The target is the general secretion pathway GspG-related transmembrane protein from Burkholderiales, possibly just one domain of it.

Target sequence: MLLGALGHQLRVGLEHIRDALDAYKRAVDTGEIQSPGTLSGYPPTLATLVNGVPSARDPDHHRLYFLRAIPRDPFAPASQTAEQTWAPRSYRSSAEAPQPGDDVYDVHSSSEEVGLDGRPYKQW

Starting minibinder sequence: MLIFLEEREFEGYEIAFYYDEDKKELVAEAELGFVQIQYAKKVEKEEAEDYMEELAKEFIRFLEAQQ

Computed backbone of the complex, before any changes:
């Protein structure tokens, strides 16, 4: 139904963001990004993935981009920008008590609605 | 705005090239897993095609390092 389609869109968006966050972190770990600006090596904001960072191994410091655009949480109010639709979780915070911080380790939906599998979207 | 230029295979990687008029960048894009990663060189539009192969070779070194 409609909720099933929006749930699929949410899952795809989460996967895109999480994979981009992991790719950024791997680039830090391999030395391609040397000044991430965070202790964890995860980016300071989701916008970092779109705005790009200079490659450390290239003498011209060509830019690396990890997302074309931040996907929107389909359950979020239309008044929010795409980045605003996501609740960030910092590296130091736990999955059970996610808190924003100096980096973005993960994101979650802010929706209190429940998916078809009975799990609240905010826990996906 | 990204303007599509060309898509070619380099060393097993399918690389799409764009020119970003807003940033004045030649962009090489490839998939790494589920992620669309871009590697971009600041360059004037008139010179962009001259740098495509060089940019692709540099980008492939990055892609290989991530595997």
């Amino acid at each position: 139904m409609l909720l099933g389609a929006l749930g699929h869109q949410l899952r795809v968006g989460l996967e895109h963001i999480r994979d981009a966050l992991d790719a950024y972190k791997r680039a830090v770990d391999t030395g391609e990004i040397q000044s991430p600006g965070t202790l964890s090596g995860y980016p300071p904001t989701l916008a970092t993935l779109v705005n790009g960072v200079p490659s450390a191994r290239d003498p011209d410091h060509h830019r690396l981009y990890f997302l074309r655009a931040i996907p929107r949480d389909p359950f979020a109010p239309a008044s929010q920008t795409a980045e605003q639709t996501w609740a960030p979780r910092s590296y130091r915070s736990s999955a059970e008590a996610p808190q924003p911080g100096d980096d973005v380790y993960d994101v979650h939906s802010s929706s209190e609605e429940v998916g078809l599998d009975g799990r609240p979207y905010k826990q996906w | 705005m990204l303007i599509f230029l060309e898509e070619r295979e380099f060393e097993g990687y399918e690389i799409a090239f764009y020119y970003d008029e807003d940033k004045k960048e030649l962009v090489a894009e490839a998939e790494l897993g589920f992620v669309q990663i871009q590697y971009a060189k600041k360059v004037e539009k008139e010179e962009a095609e001259d740098y495509m192969e060089e940019l692709a070779k540099e980008f492939i070194r990055f892609l290989e390092a991530q595997q």

All structures and binding effects described here are predicted by computer, not measured in a laboratory.

## Mutant 1

Q: What does Gln36Thr, in the binder's fourth strand, do to the starting design?

A: Predicted binding is essentially unchanged. Gln36 only grazes the target's Tyr65, Phe66 and Leu67, and the shorter threonine still brushes Tyr65 and Phe66, so there seems little to lose. The starting design is retained.

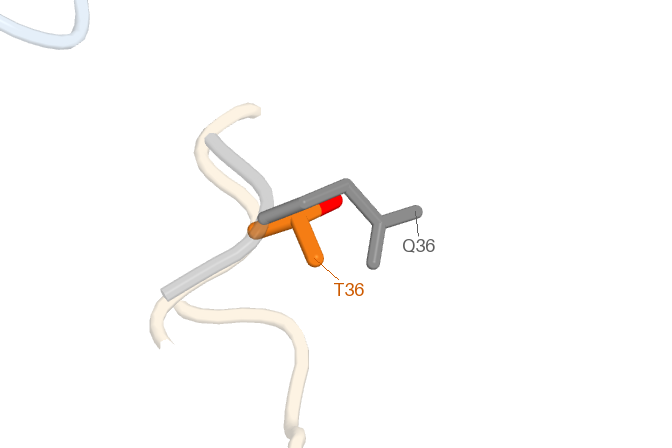
Gln36Thr, with no target residue near enough to draw; close-ups show the old side chain in gray, the new in orange and target residues in blue. In every panel, a dashed line is a polar contact in that particular model; the text counts only contacts that most of the models share.

## Mutant 2

Q: How does Ile37Leu, next along that strand, compare with the starting design?

A: The modelled interface holds level. Both isomers rest against the target's Phe66, which apparently accepts either hydrophobic shape. Ile37 stays.

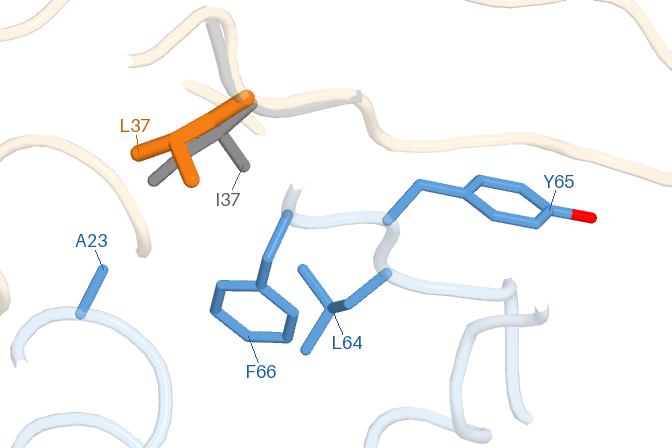
Ile37Leu with the target's Ala23, Leu64, Tyr65 and Phe66.

## Mutant 3

Q: What follows from Lys23Tyr in a binder loop?

A: Predicted binding is weaker than for the starting design. Lys23 lightly touches the target's Val50 and Tyr65, whereas tyrosine finds no lasting partner. Elsewhere, binder Leu55 leaves target His62, while binder Lys42 gains a backbone hydrogen bond with target His61. These mixed changes offer no clear explanation. Lys23 is kept.

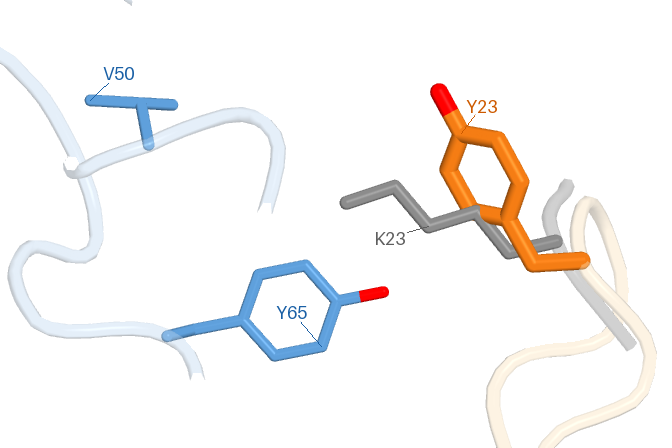
Lys23Tyr with the target's Val50 and Tyr65.

## Mutant 4

Q: What is the effect of Val35Leu in the binder's fourth strand?

A: Predicted binding is stronger. Valine lies against Asp19 and Ala20 on a target helix, and leucine keeps both while also reaching His16. Its extra carbon probably fills more of the space beside the small alanine. Some surrounding contacts shift too, including a new backbone hydrogen bond from binder Lys42 to target His61. This becomes the best design so far.

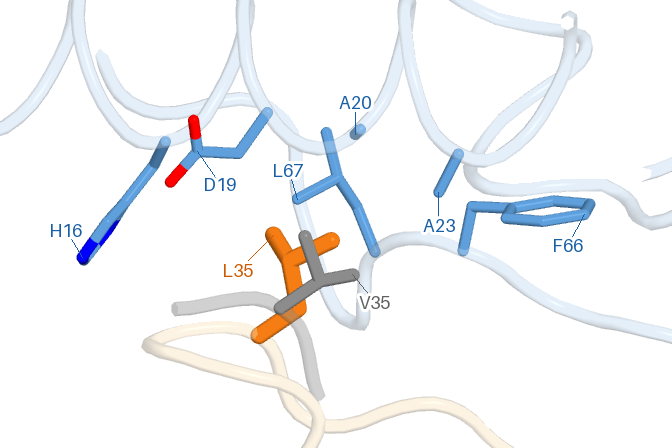
Val35Leu with the target's His16, Asp19, Ala20, Ala23, Phe66 and Leu67.

## Mutant 5

Q: What happens when Arg61Glu/Phe62Ile, in the binder's helix, is added to the Leu35 design?

A: The modelled interface improves. Binder Arg61 scarcely meets the target's Arg57, whereas glutamate packs against it and forms a salt bridge. Removing a positive charge beside that arginine may help.

At binder position 62, isoleucine keeps phenylalanine's contacts with target Glu32 and Leu64, gives up Ala27 and Phe66, and adds Arg57. Binder Phe34 also gains backbone hydrogen bonds to target His16 and Asp19. Neither replacement can be credited alone, and both join Leu35 in the best design so far.

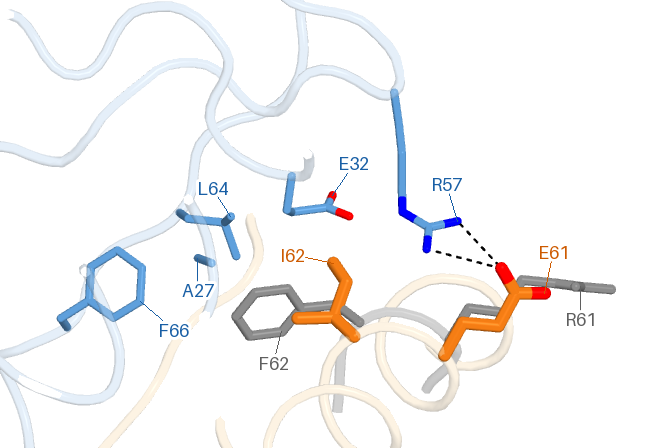
Arg61Glu/Phe62Ile with the target's Ala27, Glu32, Arg57, Leu64 and Phe66.

## Mutant 6

Q: How does the best design so far respond to Gln36Leu in its fourth strand?

A: Predicted binding stays about the same. In this design Gln36 leans on the target's Arg68, while leucine merely skims target residues 65 to 68. As with threonine, the result suggests that this side chain contributes little. Gln36 remains.

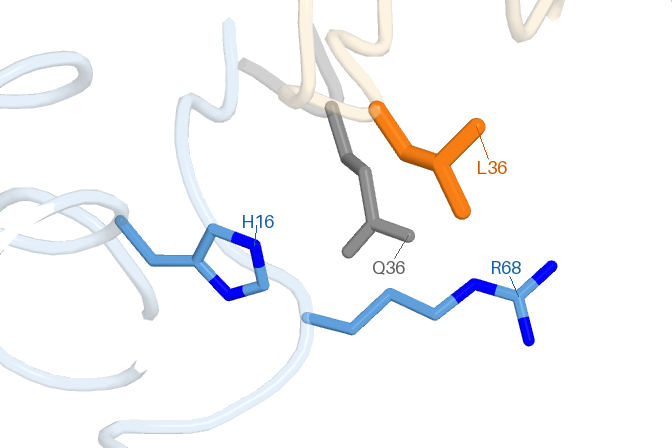
Gln36Leu with the target's His16 and Arg68.

## Mutant 7

Q: What does Lys41Thr do further along the same binder strand?

A: There is no appreciable change in the modelled interface. Both residues pack against the target's His62, and threonine adds a hydrogen bond to it. Packing lost at binder Leu35 and Ala40 may offset that gain. The replacement is not adopted.

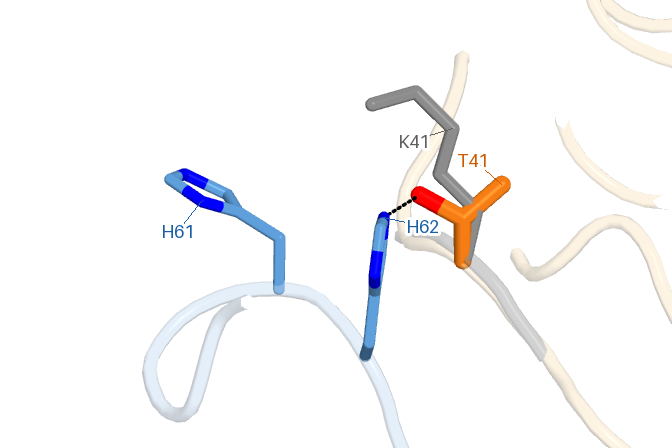
Lys41Thr with the target's His61 and His62.

## Mutant 8

Q: What comes of Gly33Ala, in the loop before the binder's fourth strand?

A: The modelled interface deteriorates. Glycine grazes the target's Asp19, but alanine has no consistent contact. Binder Phe34 loses its backbone hydrogen bond to Asp19, and binder Gln66 lets go of target Ala23. Glycine can adopt backbone angles that other residues resist, so it may let this loop settle against the target helix. Gly33 stays.

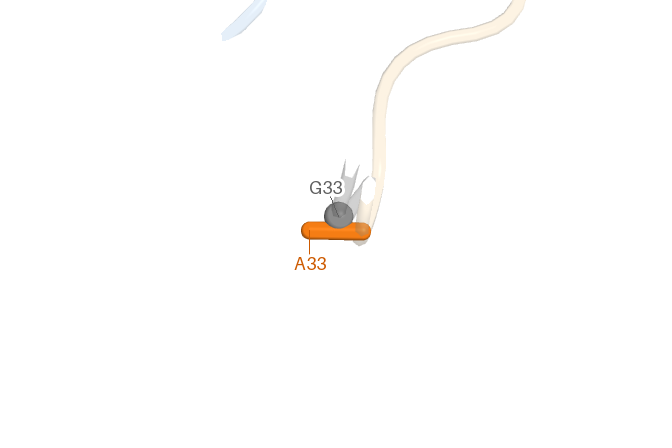
Gly33Ala, with no target residue near enough to draw.

## Mutant 9

Q: How does Ile62Glu/Gln66Glu in the binder's helix fare?

A: Predicted binding is far weaker, and no reliable bound arrangement emerges. In the best design so far, Ile62 sits against the target's Glu32, Arg57 and Leu64, while Gln66 packs and hydrogen-bonds with target Ala23 and Arg26. A negative charge between a leucine and another glutamate is plausibly costly, and Glu66 lacks glutamine's side-chain hydrogen-bond donor. Either could be responsible, and both are discarded.

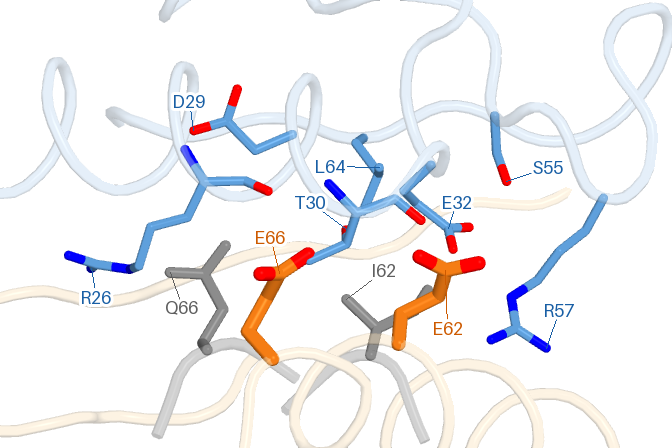
Ile62Glu/Gln66Glu laid onto the earlier design's pose, with the target's Arg26, Asp29, Thr30, Glu32, Ser55, Arg57 and Leu64.

## Mutant 10

Q: What about Leu35Tyr/Ile62Ala, in the binder's fourth strand and helix?

A: The modelled interface deteriorates sharply, leaving the binder's placement uncertain. Leu35 now lies against the target's Asp19, Ala20 and Ala23, where tyrosine may be too bulky. Alanine is probably too short to reproduce Ile62's packing on target Glu32, Arg57 and Leu64. The two effects cannot be separated, and neither replacement is kept.

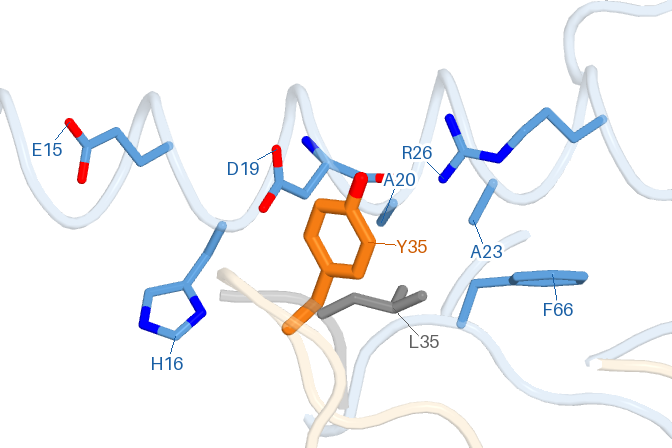
Leu35Tyr laid onto the earlier design's pose, with the target's Glu15, His16, Asp19, Ala20, Ala23, Arg26 and Phe66.

## Mutant 11

Q: What does Ala40Leu do in the binder's fourth strand?

A: Much weaker binding is predicted. Leucine preserves alanine's backbone pairing with target Arg63 and its packing on Tyr65, and even adds a backbone hydrogen bond to His62. However, binder Glu25 loses both its hydrogen bond and its packing with Tyr65, and binder Leu35 leaves target Ala20. The larger side chain likely crowds the space around the tyrosine. Ala40 is retained.

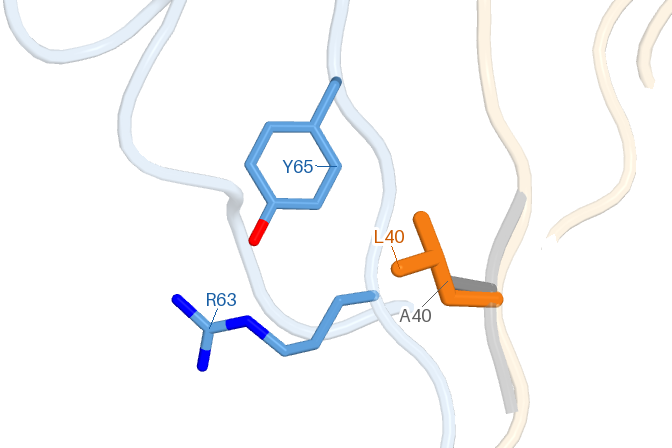
Ala40Leu with the target's Arg63 and Tyr65.

## Mutant 12

Q: What results from Glu61Val in the binder's helix?

A: Predicted binding hardly moves. Valine still packs against the target's Arg57 but cannot form the salt bridge, so that bridge appears dispensable. The gain in Mutant 5 may owe more to removing arginine, to packing, or to Ile62. Glu61 remains.

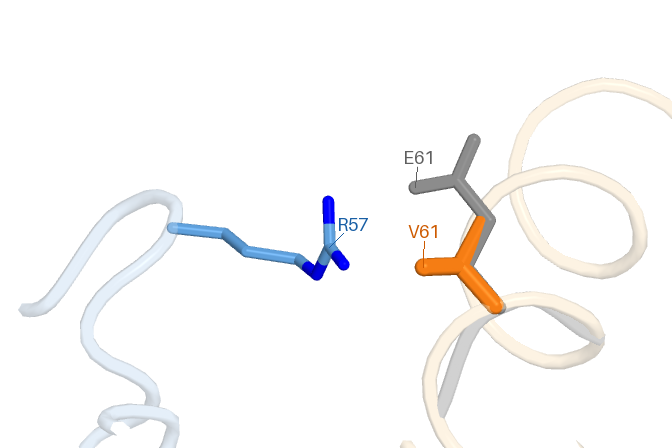
Glu61Val with the target's Arg57.

## Mutant 13

Q: How does Lys42Asn, in the binder's fourth strand, compare with the best design so far?

A: The modelled interface neither improves nor deteriorates. Asparagine loses lysine's packing against target His61 but keeps the backbone hydrogen bond with it, suggesting that the main chain matters more here. Lys42 stays.

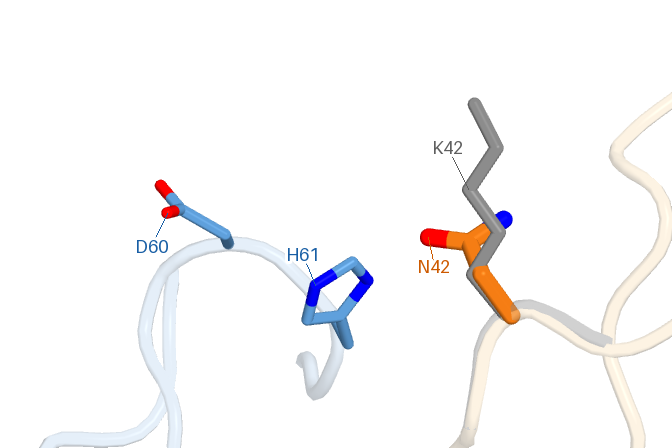
Lys42Asn with the target's Asp60 and His61.

## Mutant 14

Q: What is the effect of Glu29Asn/Phe34Met, in the binder's third strand and the following loop?

A: Predicted binding is much the same. Asn29 gives up glutamate's salt bridge to target Arg68, although binder Gln36 gains a hydrogen bond to that arginine, perhaps compensating. Met34 keeps phenylalanine's packing on target Glu15 and His16, but loses contact with Asp19 and the backbone hydrogen bonds. The pair is tolerated but not carried forward.

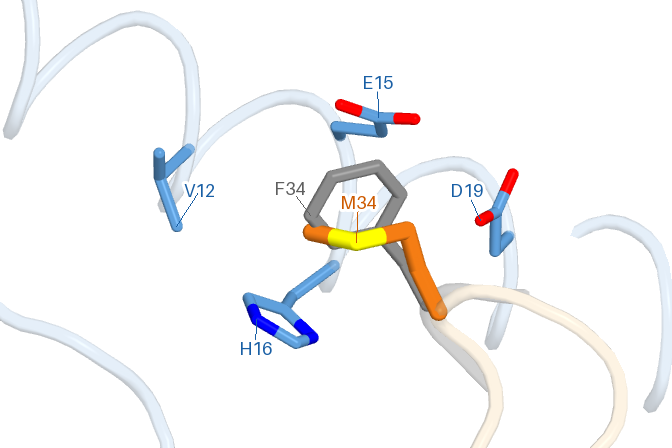
Phe34Met with the target's Val12, Glu15, His16 and Asp19.

## Mutant 15

Q: What happens with Tyr39Asn in the binder's fourth strand?

A: The modelled interface deteriorates. Tyrosine spans the target's His62 and Leu64, whereas asparagine reaches only Leu64. A broad aromatic ring probably covers this face of the target strand better than a short polar group. Tyr39 is kept.

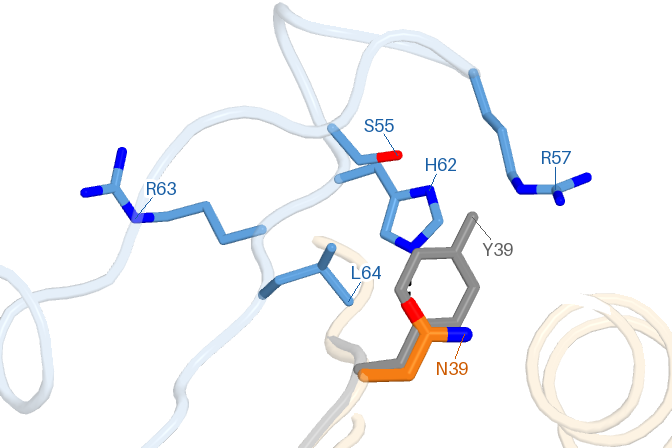
Tyr39Asn with the target's Ser55, Arg57, His62, Arg63 and Leu64.

## Mutant 16

Q: What does Glu31Gln do in the binder's third strand?

A: It leaves predicted binding about where it was. A faint contact with target Arg68 gives way to one with target His16, so the charge seems unimportant at this peripheral position. Glu31 remains.

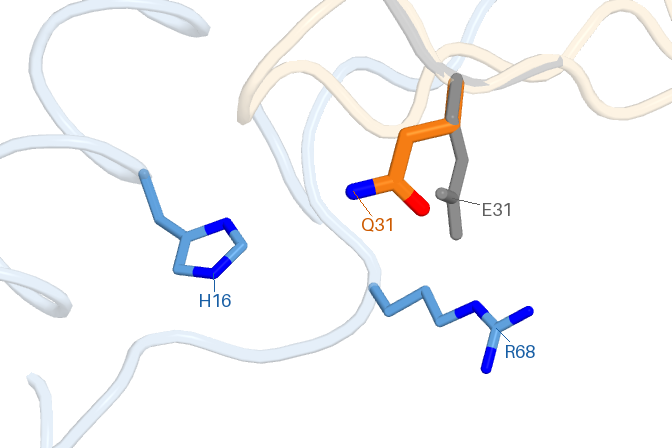
Glu31Gln with the target's His16 and Arg68.

## Mutant 17

Q: How does Gly33Asn/Glu58Asp, in a binder loop and the helix, fare?

A: Predicted binding is weaker. Asn33 brushes target Asp19 as glycine does, but neighbouring binder Phe34 loses its contacts with target Glu15 and His16. Glu58 only skims target Arg57 and His62, and aspartate just Arg57. The disturbed loop recalls Gly33Ala and points toward the loss of glycine, though Asp58 may contribute. Neither replacement is adopted.

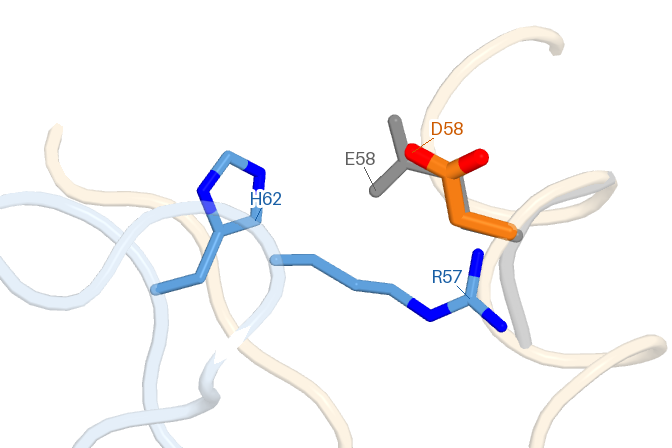
Glu58Asp with the target's Arg57 and His62.

## What the target wants

The best design overall is Mutant 5, carrying Val35Leu/Arg61Glu/Phe62Ile. Its modelled interface is confident, and its predicted binding is far stronger than the starting design's.

Final sequence: MLIFLEEREFEGYEIAFYYDEDKKELVAEAELGFLQIQYAKKVEKEEAEDYMEELAKEFIEILEAQQ

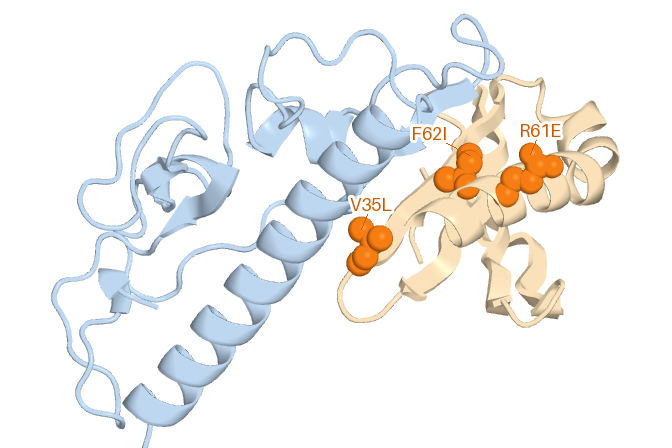
The final complex, with the target pale blue, the binder pale orange and side chains that differ from the start as orange spheres.

The predictions favor a binder strand whose residues 38, 40 and 42 pair by backbone hydrogen bonds with target Tyr65, Arg63 and His61. Along this binder strand, they favor a small alanine at 40, leaving room for Glu25 to meet target Tyr65, and tyrosine at 39 across target His62 and Leu64. Isoleucine or leucine suits position 37 against target Phe66.

Against the target helix, the preferred binder residues are leucine at 35 and a sizeable hydrophobic residue at 34, with glycine at 33. In the binder's helix, the models favor a hydrophobic side chain at 62 beside target Leu64, glutamate or valine at 61 facing target Arg57, and Gln66 against target Ala23 and Arg26, though the evidence for 62 and 66 comes from paired replacements. Binder positions 31, 36, 41 and 42 tolerate the alternatives tried.

The predictions argue against bulk at binder position 40, a short polar residue at 39, tyrosine at 23, losing Gly33, and the combinations Ile62Glu/Gln66Glu and Leu35Tyr/Ile62Ala.